An antibody Fv against a PKNOX2-like homeobox protein

An arginine on one helix of the target, a putative PKNOX2-like homeobox protein from Penaeus, is where both chains of this antibody Fv meet. The structures are model-generated, and every effect on binding is predicted from them rather than measured.

The target sequence is: MNASLSASDSRRRTHQHPREAIEVLTAWLTEHRDHPYPDDDQKASLVRRTGLSTQQVGHWFTNARRRLLPKLRADLTKE

The starting Fv is: VH: QVQLTESGPGLVAPSQSLSITCTVSGFSLTLSMIHWVRQPPGKGLEWLVVILPSGSAIYNSALKSRLSISKDNSKSQVFLKMNSLQTDDTAMYYCAREFDMQYWGQGTTLTVSS VL: DIELTQSPATLSVTPGDSVSLSCRASQSVSKLLHWYQQKSHESPRLLIKYASTLESGIPSRFSGSGSGTDFTLSINSVETEDFGMYFCQQGLSTHYTFGGGTKLEIK

Modelled complex:
Amino acid sequence: MNASLSASDSRRRTHQHPREAIEVLTAWLTEHRDHPYPDDDQKASLVRRTGLSTQQVGHWFTNARRRLLPKLRADLTKE
Amino acid sequence: QVQLTESGPGLVAPSQSLSITCTVSGFSLTLSMIHWVRQPPGKGLEWLVVILPSGSAIYNSALKSRLSISKDNSKSQVFLKMNSLQTDDTAMYYCAREFDMQYWGQGTTLTVSS
Amino acid sequence: DIELTQSPATLSVTPGDSVSLSCRASQSVSKLLHWYQQKSHESPRLLIKYASTLESGIPSRFSGSGSGTDFTLSINSVETEDFGMYFCQQGLSTHYTFGGGTKLEIK
């Protein structure tokens, strides 16, 4: 097991998630914008795909439903 | 309604390159993840790659050295390129949308033959 | 890599029979396993997601069970439109894997 975690520091910092993780979560939110609440199975899938913890995924969605989703819906209706 | 449609050259000689296109409609490509999956005749499904909303990609590690994927959001198109084709790359090539992969294209056949 | 082994390779049945198809993963995938149907000359169609959740529009005669490494797709009273190939797919990570398939054919 690699004892150095320097490469993982950016992955574990609370304010700087990997770019790919955020893209996956945002894509899910966009597709499920009519019911933006992942169930346990969907959350487990997102956890595995993103490498984030269950708590980090849950927190992201709590924030995203408040901050990102209204803006996303507004942008999509302009089309 | 969500639709994906693949198009490609049909027949290609060994050692040449494949370029195939997935054209999408009914959803925004700028916020979506698209997969490519292939199926050799009479055989199972092999996952190739996924392209993320940003255009970044995650490749099947066995094929990574030969694959590249890109997209043009304004044209609603995803492009798959595969180099150094051999006869065992003969397959039906599908694109499919994440999540749950409930939306698949109809597929496009690639035959690699002299 | 997570390998998925499906068995049997072929099932020959008469319409009205009930059948079970097996998928075994080389390591635990929890409940992150999905089932697809593919009829001749068609694209795969999602049947069951997350081991046991029936996809919208799929007849209730289909069901899935299992967790970890052993999974089962069941079809109660097979109908003529059910013949074709069935694949399992693991979604544990972004590197997806499909099983080799089970062919369901008329006896």

Antibody residues carry VH or VL and are numbered sequentially along each chain; residues without a chain label are the target's. The arginine is R49, initially held by VH E98, VH F99 and VL Y96. VH mostly faces the helix from E20 to H32, and VL the one from D41 to R49. Each candidate is compared with the parent, the best design so far.

We begin with VH M33F and VL L32N/Y50H. The methionine rests on V24 and A27, the leucine on A44, S45 and R48, and the tyrosine on D41 and Q42. The candidate seems, by prediction, to bind less strongly than the starting Fv. It cannot be placed reliably on the target, so we have no new contacts to read and cannot single out a mutation.

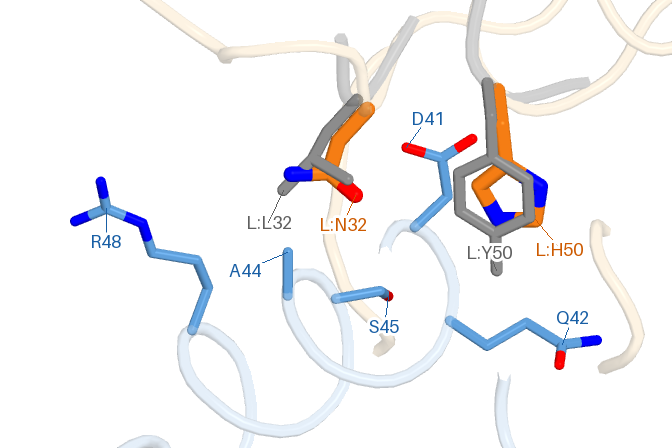
VL L32N/Y50H overlaid on the parent's pose near D41, Q42, A44, S45 and R48, with old side chains gray, new ones orange and target residues blue. Dashes in these pictures mark polar contacts in a single prediction; the text goes by what most predictions agree on, which may be fewer bonds.

VH S54M replaces a CDR-H2 serine that hydrogen-bonds to E23. The prediction is an improvement, and this becomes the parent. The methionine lies against E23 while its backbone supplies a hydrogen bond, so it probably adds buried surface without giving up the polar link.

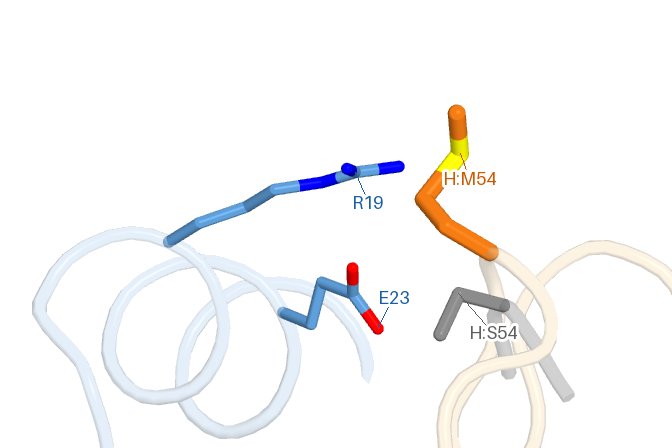
VH S54M beside R19 and E23.

Two residues along, VH S56L changes a serine that only grazes E20 and E23. The computed outcome is a large loss. No dependable pose emerges, and the serine's faint contacts do not explain why.

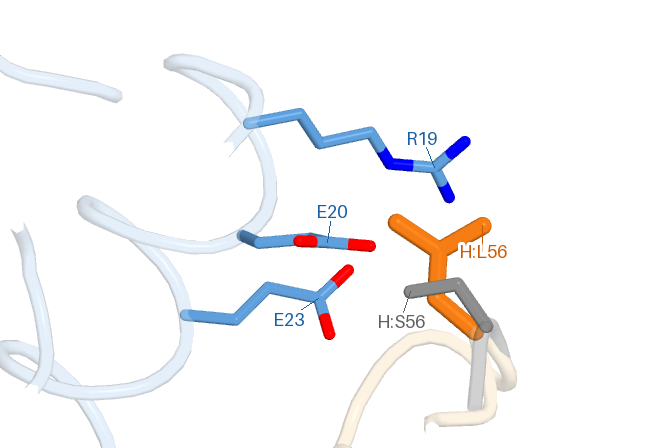
VH S56L with R19, E20 and E23.

VH P53R alters a proline that sits against E23. Predicted binding deteriorates sharply, and the docking is again uncertain. An arginine near a glutamate looks attractive, but this long, charged side chain may fit poorly where the loop meets the helix.

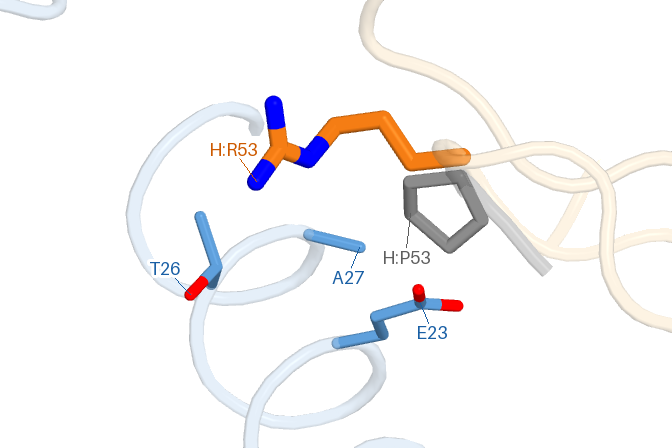
VH P53R near E23, T26 and A27.

VH F99Y adds a hydroxyl to the CDR-H3 ring nestled among V24, A27, W28, E31, H32, L46 and R49. Modelled affinity falls far below the parent's. The complex has no well-defined arrangement; my guess is that this largely nonpolar pocket offers a hydroxyl neither room nor a partner.

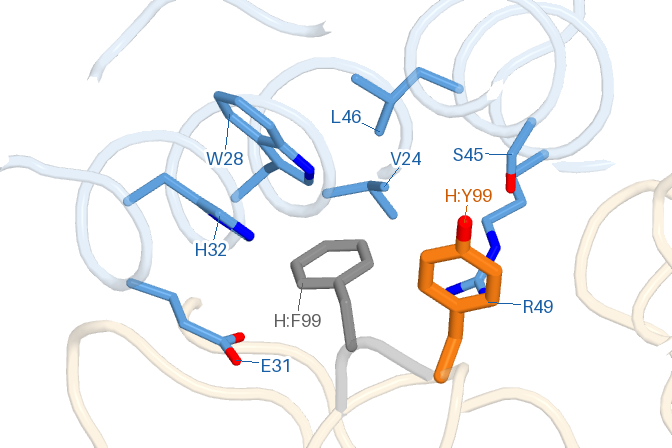
VH F99Y superposed on the parent's pose among V24, W28, E31, H32, S45, L46 and R49.

Next door, VH E98G removes the glutamate that forms a salt bridge with R49. This variant is predicted to bind more strongly and takes over as parent. The glycine just brushes E31. VH R97 loses its own salt bridge to E31 and VH L31 leaves T30, but VH L52 reaches V24, VH P53 reaches A27, and the VH S28 backbone bonds to E79. Perhaps the smaller residue lets the loops settle closer, or removes an unwelcome charge near E31.

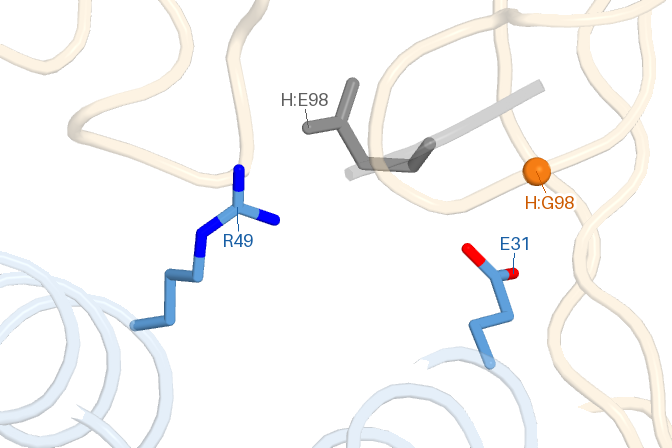
VH E98G with E31 and R49.

In CDR-L3, VL L92V shortens a leucine that touches S45 and R48 and bonds to S45 through its backbone. The model makes this a setback. Valine keeps only R48. VL S30 gains a hydrogen bond to R48, but the VL G91 backbone loses S45 and R49, and VL Y50 loses H32. Branching so near the backbone may disturb the loop's fit.

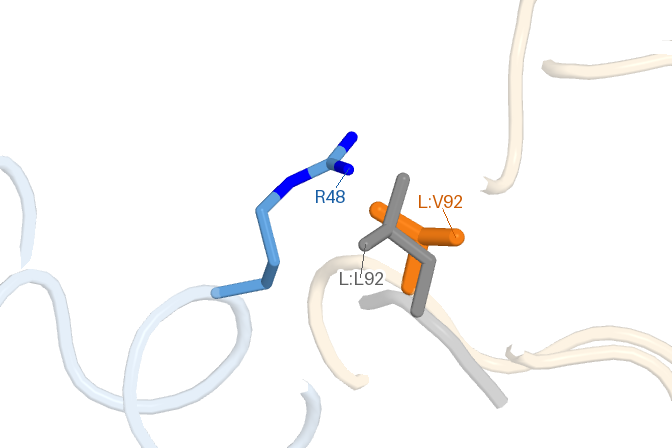
VL L92V beside R48, with the parent laid onto the new pose.

VH S56L returns, on a parent whose serine now hydrogen-bonds to E23. The predicted result is a loss. Leucine covers E20 and E23, but the Fv shifts, gaining contacts at T26, T30 and D41 while giving up others at R19, A27 and E79. In this setting the added surface apparently does not repay the hydrogen bond and the displacement.

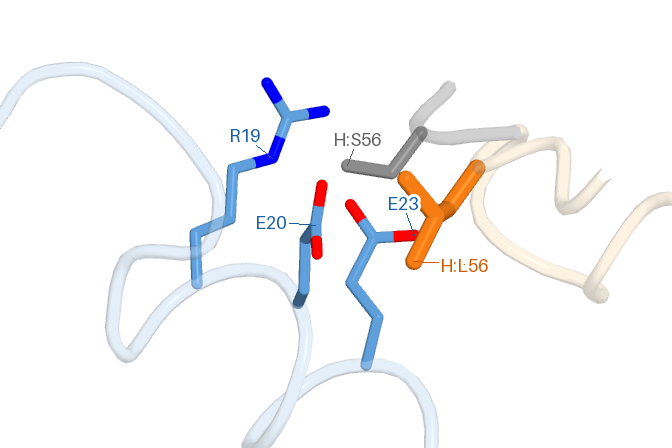
VH S56L alongside R19, E20 and E23.

VH S56H/Q102N with VL Q27W changes that serine again, plus glutamines that skim E31 and R48, respectively. Computed binding deteriorates greatly. Histidine lies on E20 and E23, and neither of the other new residues holds the target. The same R19, A27 and E79 contacts disappear, which hints at position 56 without isolating it.

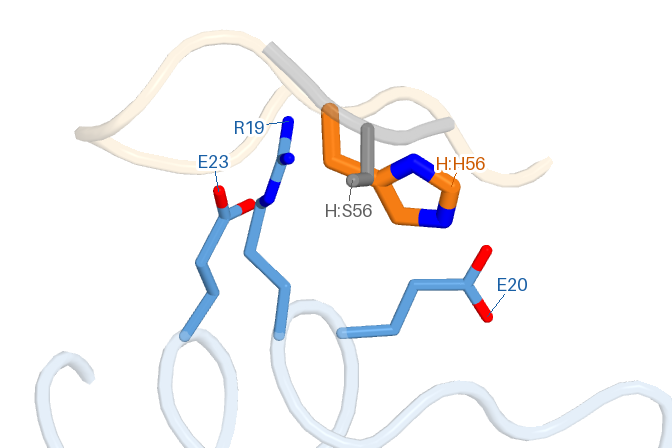
VH S56H next to R19, E20 and E23.

VH S32Y/P53L changes a CDR-H1 serine with no lasting target contact and the proline now resting on A27. Predicted affinity increases, and both mutations are carried forward. The tyrosine spreads over T30, E31 and L76 and hydrogen-bonds to R33. The leucine covers T26 and A27, and its backbone, which unlike proline's has an NH to donate, bonds to E23. VH M33 and VH L52 slip off A27 and V24, respectively. Either mutation could be responsible for the gain.

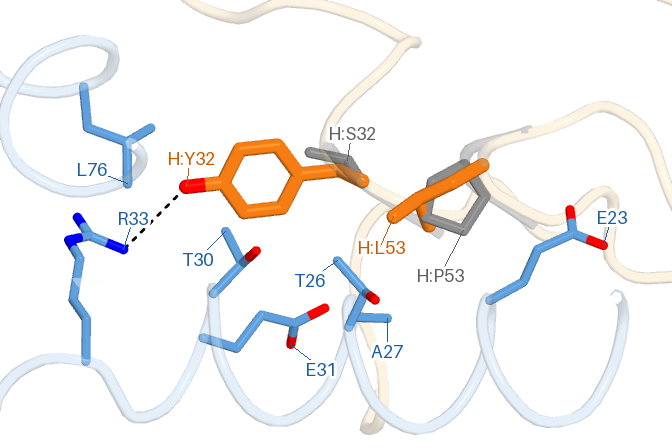
VH S32Y/P53L with E23, T26, A27, T30, E31, R33 and L76.

In CDR-L1, VL K31Y/L32T replaces a lysine at the fringe of D41 and a leucine lying on S45. In the model this candidate binds much less strongly. Neither replacement keeps a stable contact, and VH F99 loses L46, the VL G91 backbone loses S45, and VL T94 loses R49. Removing the leucine's bulk, the lysine's charge near an aspartate, or both may loosen this side.

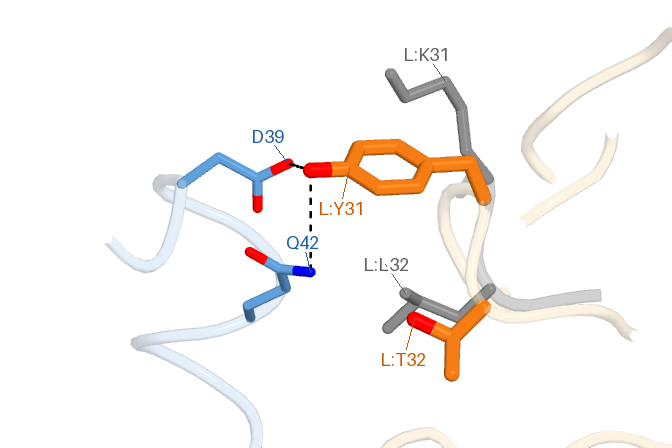
VL K31Y/L32T near D39 and Q42, with the parent superposed on the new pose.

VH L52Y with VL L92F puts rings in place of two leucines, the first on E20 and E23, the second on S45 and R48. The prediction is a wash, so the parent stays. Tyrosine adds V24, phenylalanine adds A44 and keeps the backbone bond to S45, and CDR-L1 picks up D41. VH F99 loses L46, however, which may offset these additions.

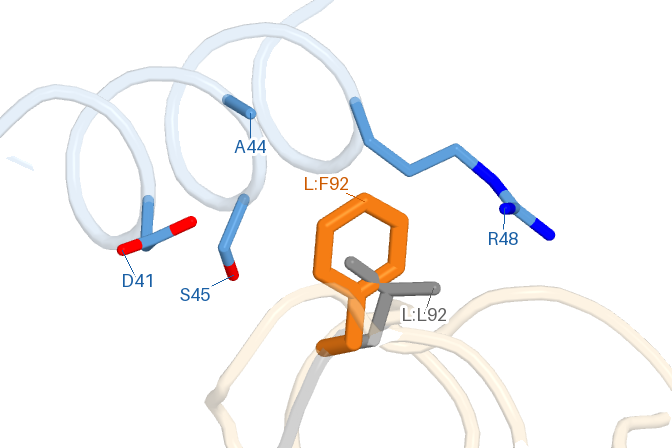
VL L92F with D41, A44, S45 and R48.

VH L52Y/S56L with VL T94S changes the leucine on E20 and E23, the serine bonded to E23 by side chain and backbone, and a threonine against R49. The computed outcome is a gain, giving a new parent. VH Y52 lies on E23 and V24 and now hydrogen-bonds to R49, linking the two helices. VH L56 covers E20 and E23 and retains the backbone bond, while VL S94 hardly reaches R49. Since VH S56L alone was unfavorable twice, its effect probably depends on its neighbors, though it could simply be tolerated here.

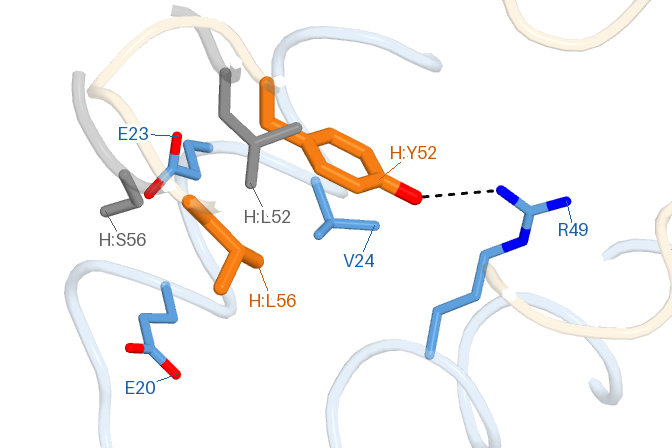
VH L52Y/S56L among E20, E23, V24 and R49.

VH F27L with VL L92F/Y96H alters a phenylalanine marginally near E79, the leucine at S45 and R48, and the tyrosine that both lies against R49 and hydrogen-bonds to it. Predicted binding deteriorates. VH L27 makes no persistent contact, VL F92 again adds A44, and VL H96 scarcely meets R49. VH Y32 also comes off T30 and E31. I suspect the shorter histidine, but the mutations are not separated.

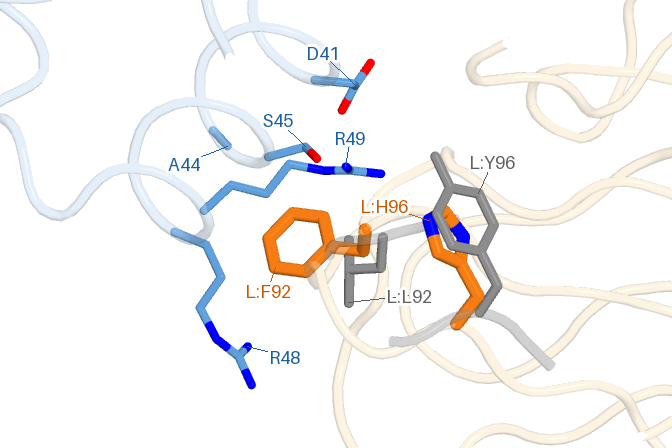
VL L92F/Y96H near D41, A44, S45, R48 and R49.

VH F99I swaps the ring touching A27, W28, E31, L46 and R49 for a branched aliphatic side chain. Modelled affinity decreases. Isoleucine preserves the backbone bond to E31 and touches E31 and R49, but no longer reaches A27, W28 or L46. Together with the tyrosine result, this suggests that the pocket needs filling with a nonpolar ring.

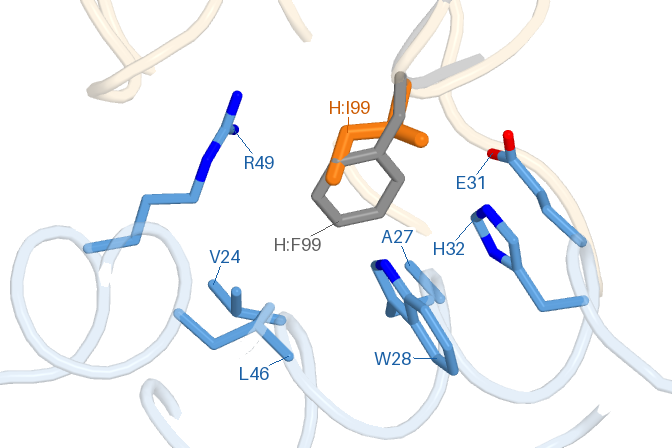
VH F99I with V24, A27, W28, E31, H32, L46 and R49.

VH Y52I replaces the tyrosine spanning E23, V24 and R49. This variant is expected to bind less strongly. Isoleucine retains only V24, and the backbones of VH L53, VH G55 and VH L56 all let go of E23. The tyrosine probably helps position CDR-H2 as well as bonding to R49.

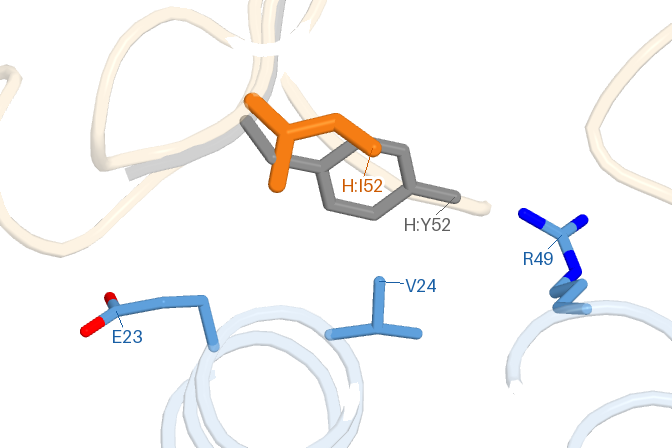
VH Y52I beside E23, V24 and R49.

VL S94N lengthens a serine at the edge of R49. The model calls it a wash, and the serine stays. Asparagine leans on R49 and hydrogen-bonds to its backbone, but such a bond may do little more than replace one to water.

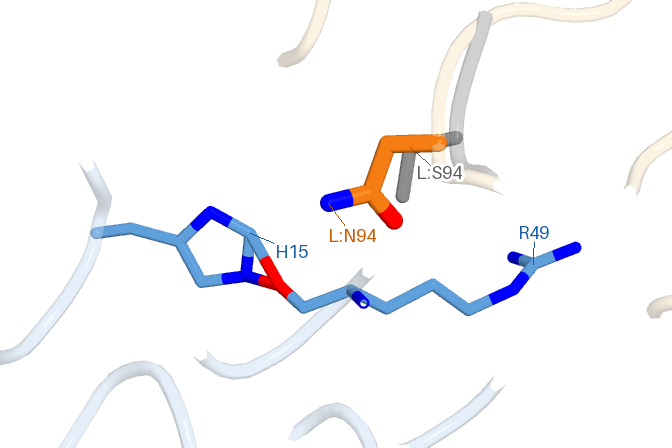
VL S94N with H15 and R49.

VL S93W enlarges a serine whose backbone bonds to R49. The predicted outcome is a loss. Tryptophan rests on R48, but the R49 bond goes, as do the contacts of VH F99 with L46, VH M54 with R19, and the VH L53 backbone with E23. The bulky ring may nudge the whole Fv out of register.

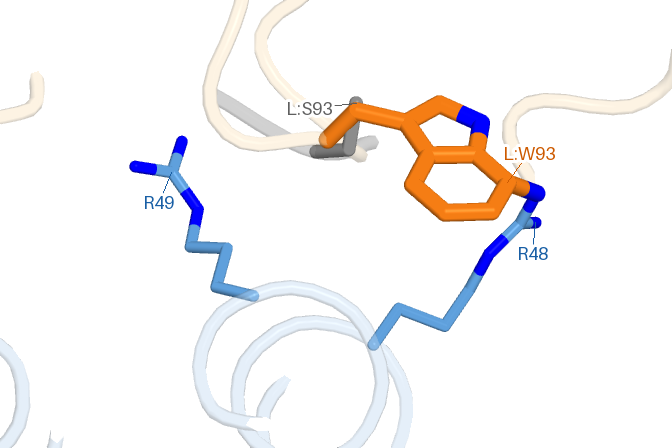
VL S93W near R48 and R49.

The best design therefore carries VH S32Y/L52Y/P53L/S54M/S56L/E98G and VL T94S. It has a confidently modelled interface and is predicted to bind far better than the starting Fv.

Its sequence is: VH: QVQLTESGPGLVAPSQSLSITCTVSGFSLTLYMIHWVRQPPGKGLEWLVVIYLMGLAIYNSALKSRLSISKDNSKSQVFLKMNSLQTDDTAMYYCARGFDMQYWGQGTTLTVSS VL: DIELTQSPATLSVTPGDSVSLSCRASQSVSKLLHWYQQKSHESPRLLIKYASTLESGIPSRFSGSGSGTDFTLSINSVETEDFGMYFCQQGLSSHYTFGGGTKLEIK

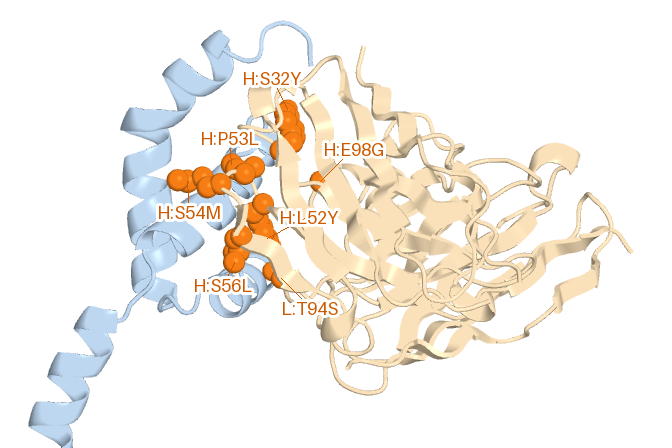
The final complex, with the target pale blue, the Fv pale orange and side chains that differ from the start as orange spheres.

For this target, the predictions favor phenylalanine at VH 99, in the pocket formed by A27, W28, E31, L46 and R49. They favor neutral hydrogen-bond partners for R49, namely tyrosines at VH 52 and VL 96 and the CDR-L3 backbone, with glycine preferred over the salt-bridging glutamate at VH 98. E23 is best met by the backbone of VH 53 to 56, with leucine and methionine side chains covering the helix around it, although leucine at VH 56 succeeds only in combination. Tyrosine at VH 32, introduced together with VH L53, extends the interface to T30, E31 and R33. On the other helix, the favored design keeps leucines at VL 32 and VL 92 near S45, and VL Y50 at Q42 and H32.

The predictions argue against tyrosine or isoleucine at VH 99, isoleucine at VH 52, arginine at VH 53, valine at VL 92 and tryptophan at VL 93. More generally, they give little reward for an extra contact at the rim when it loosens the pocket or the backbone bonds to E23 and R49.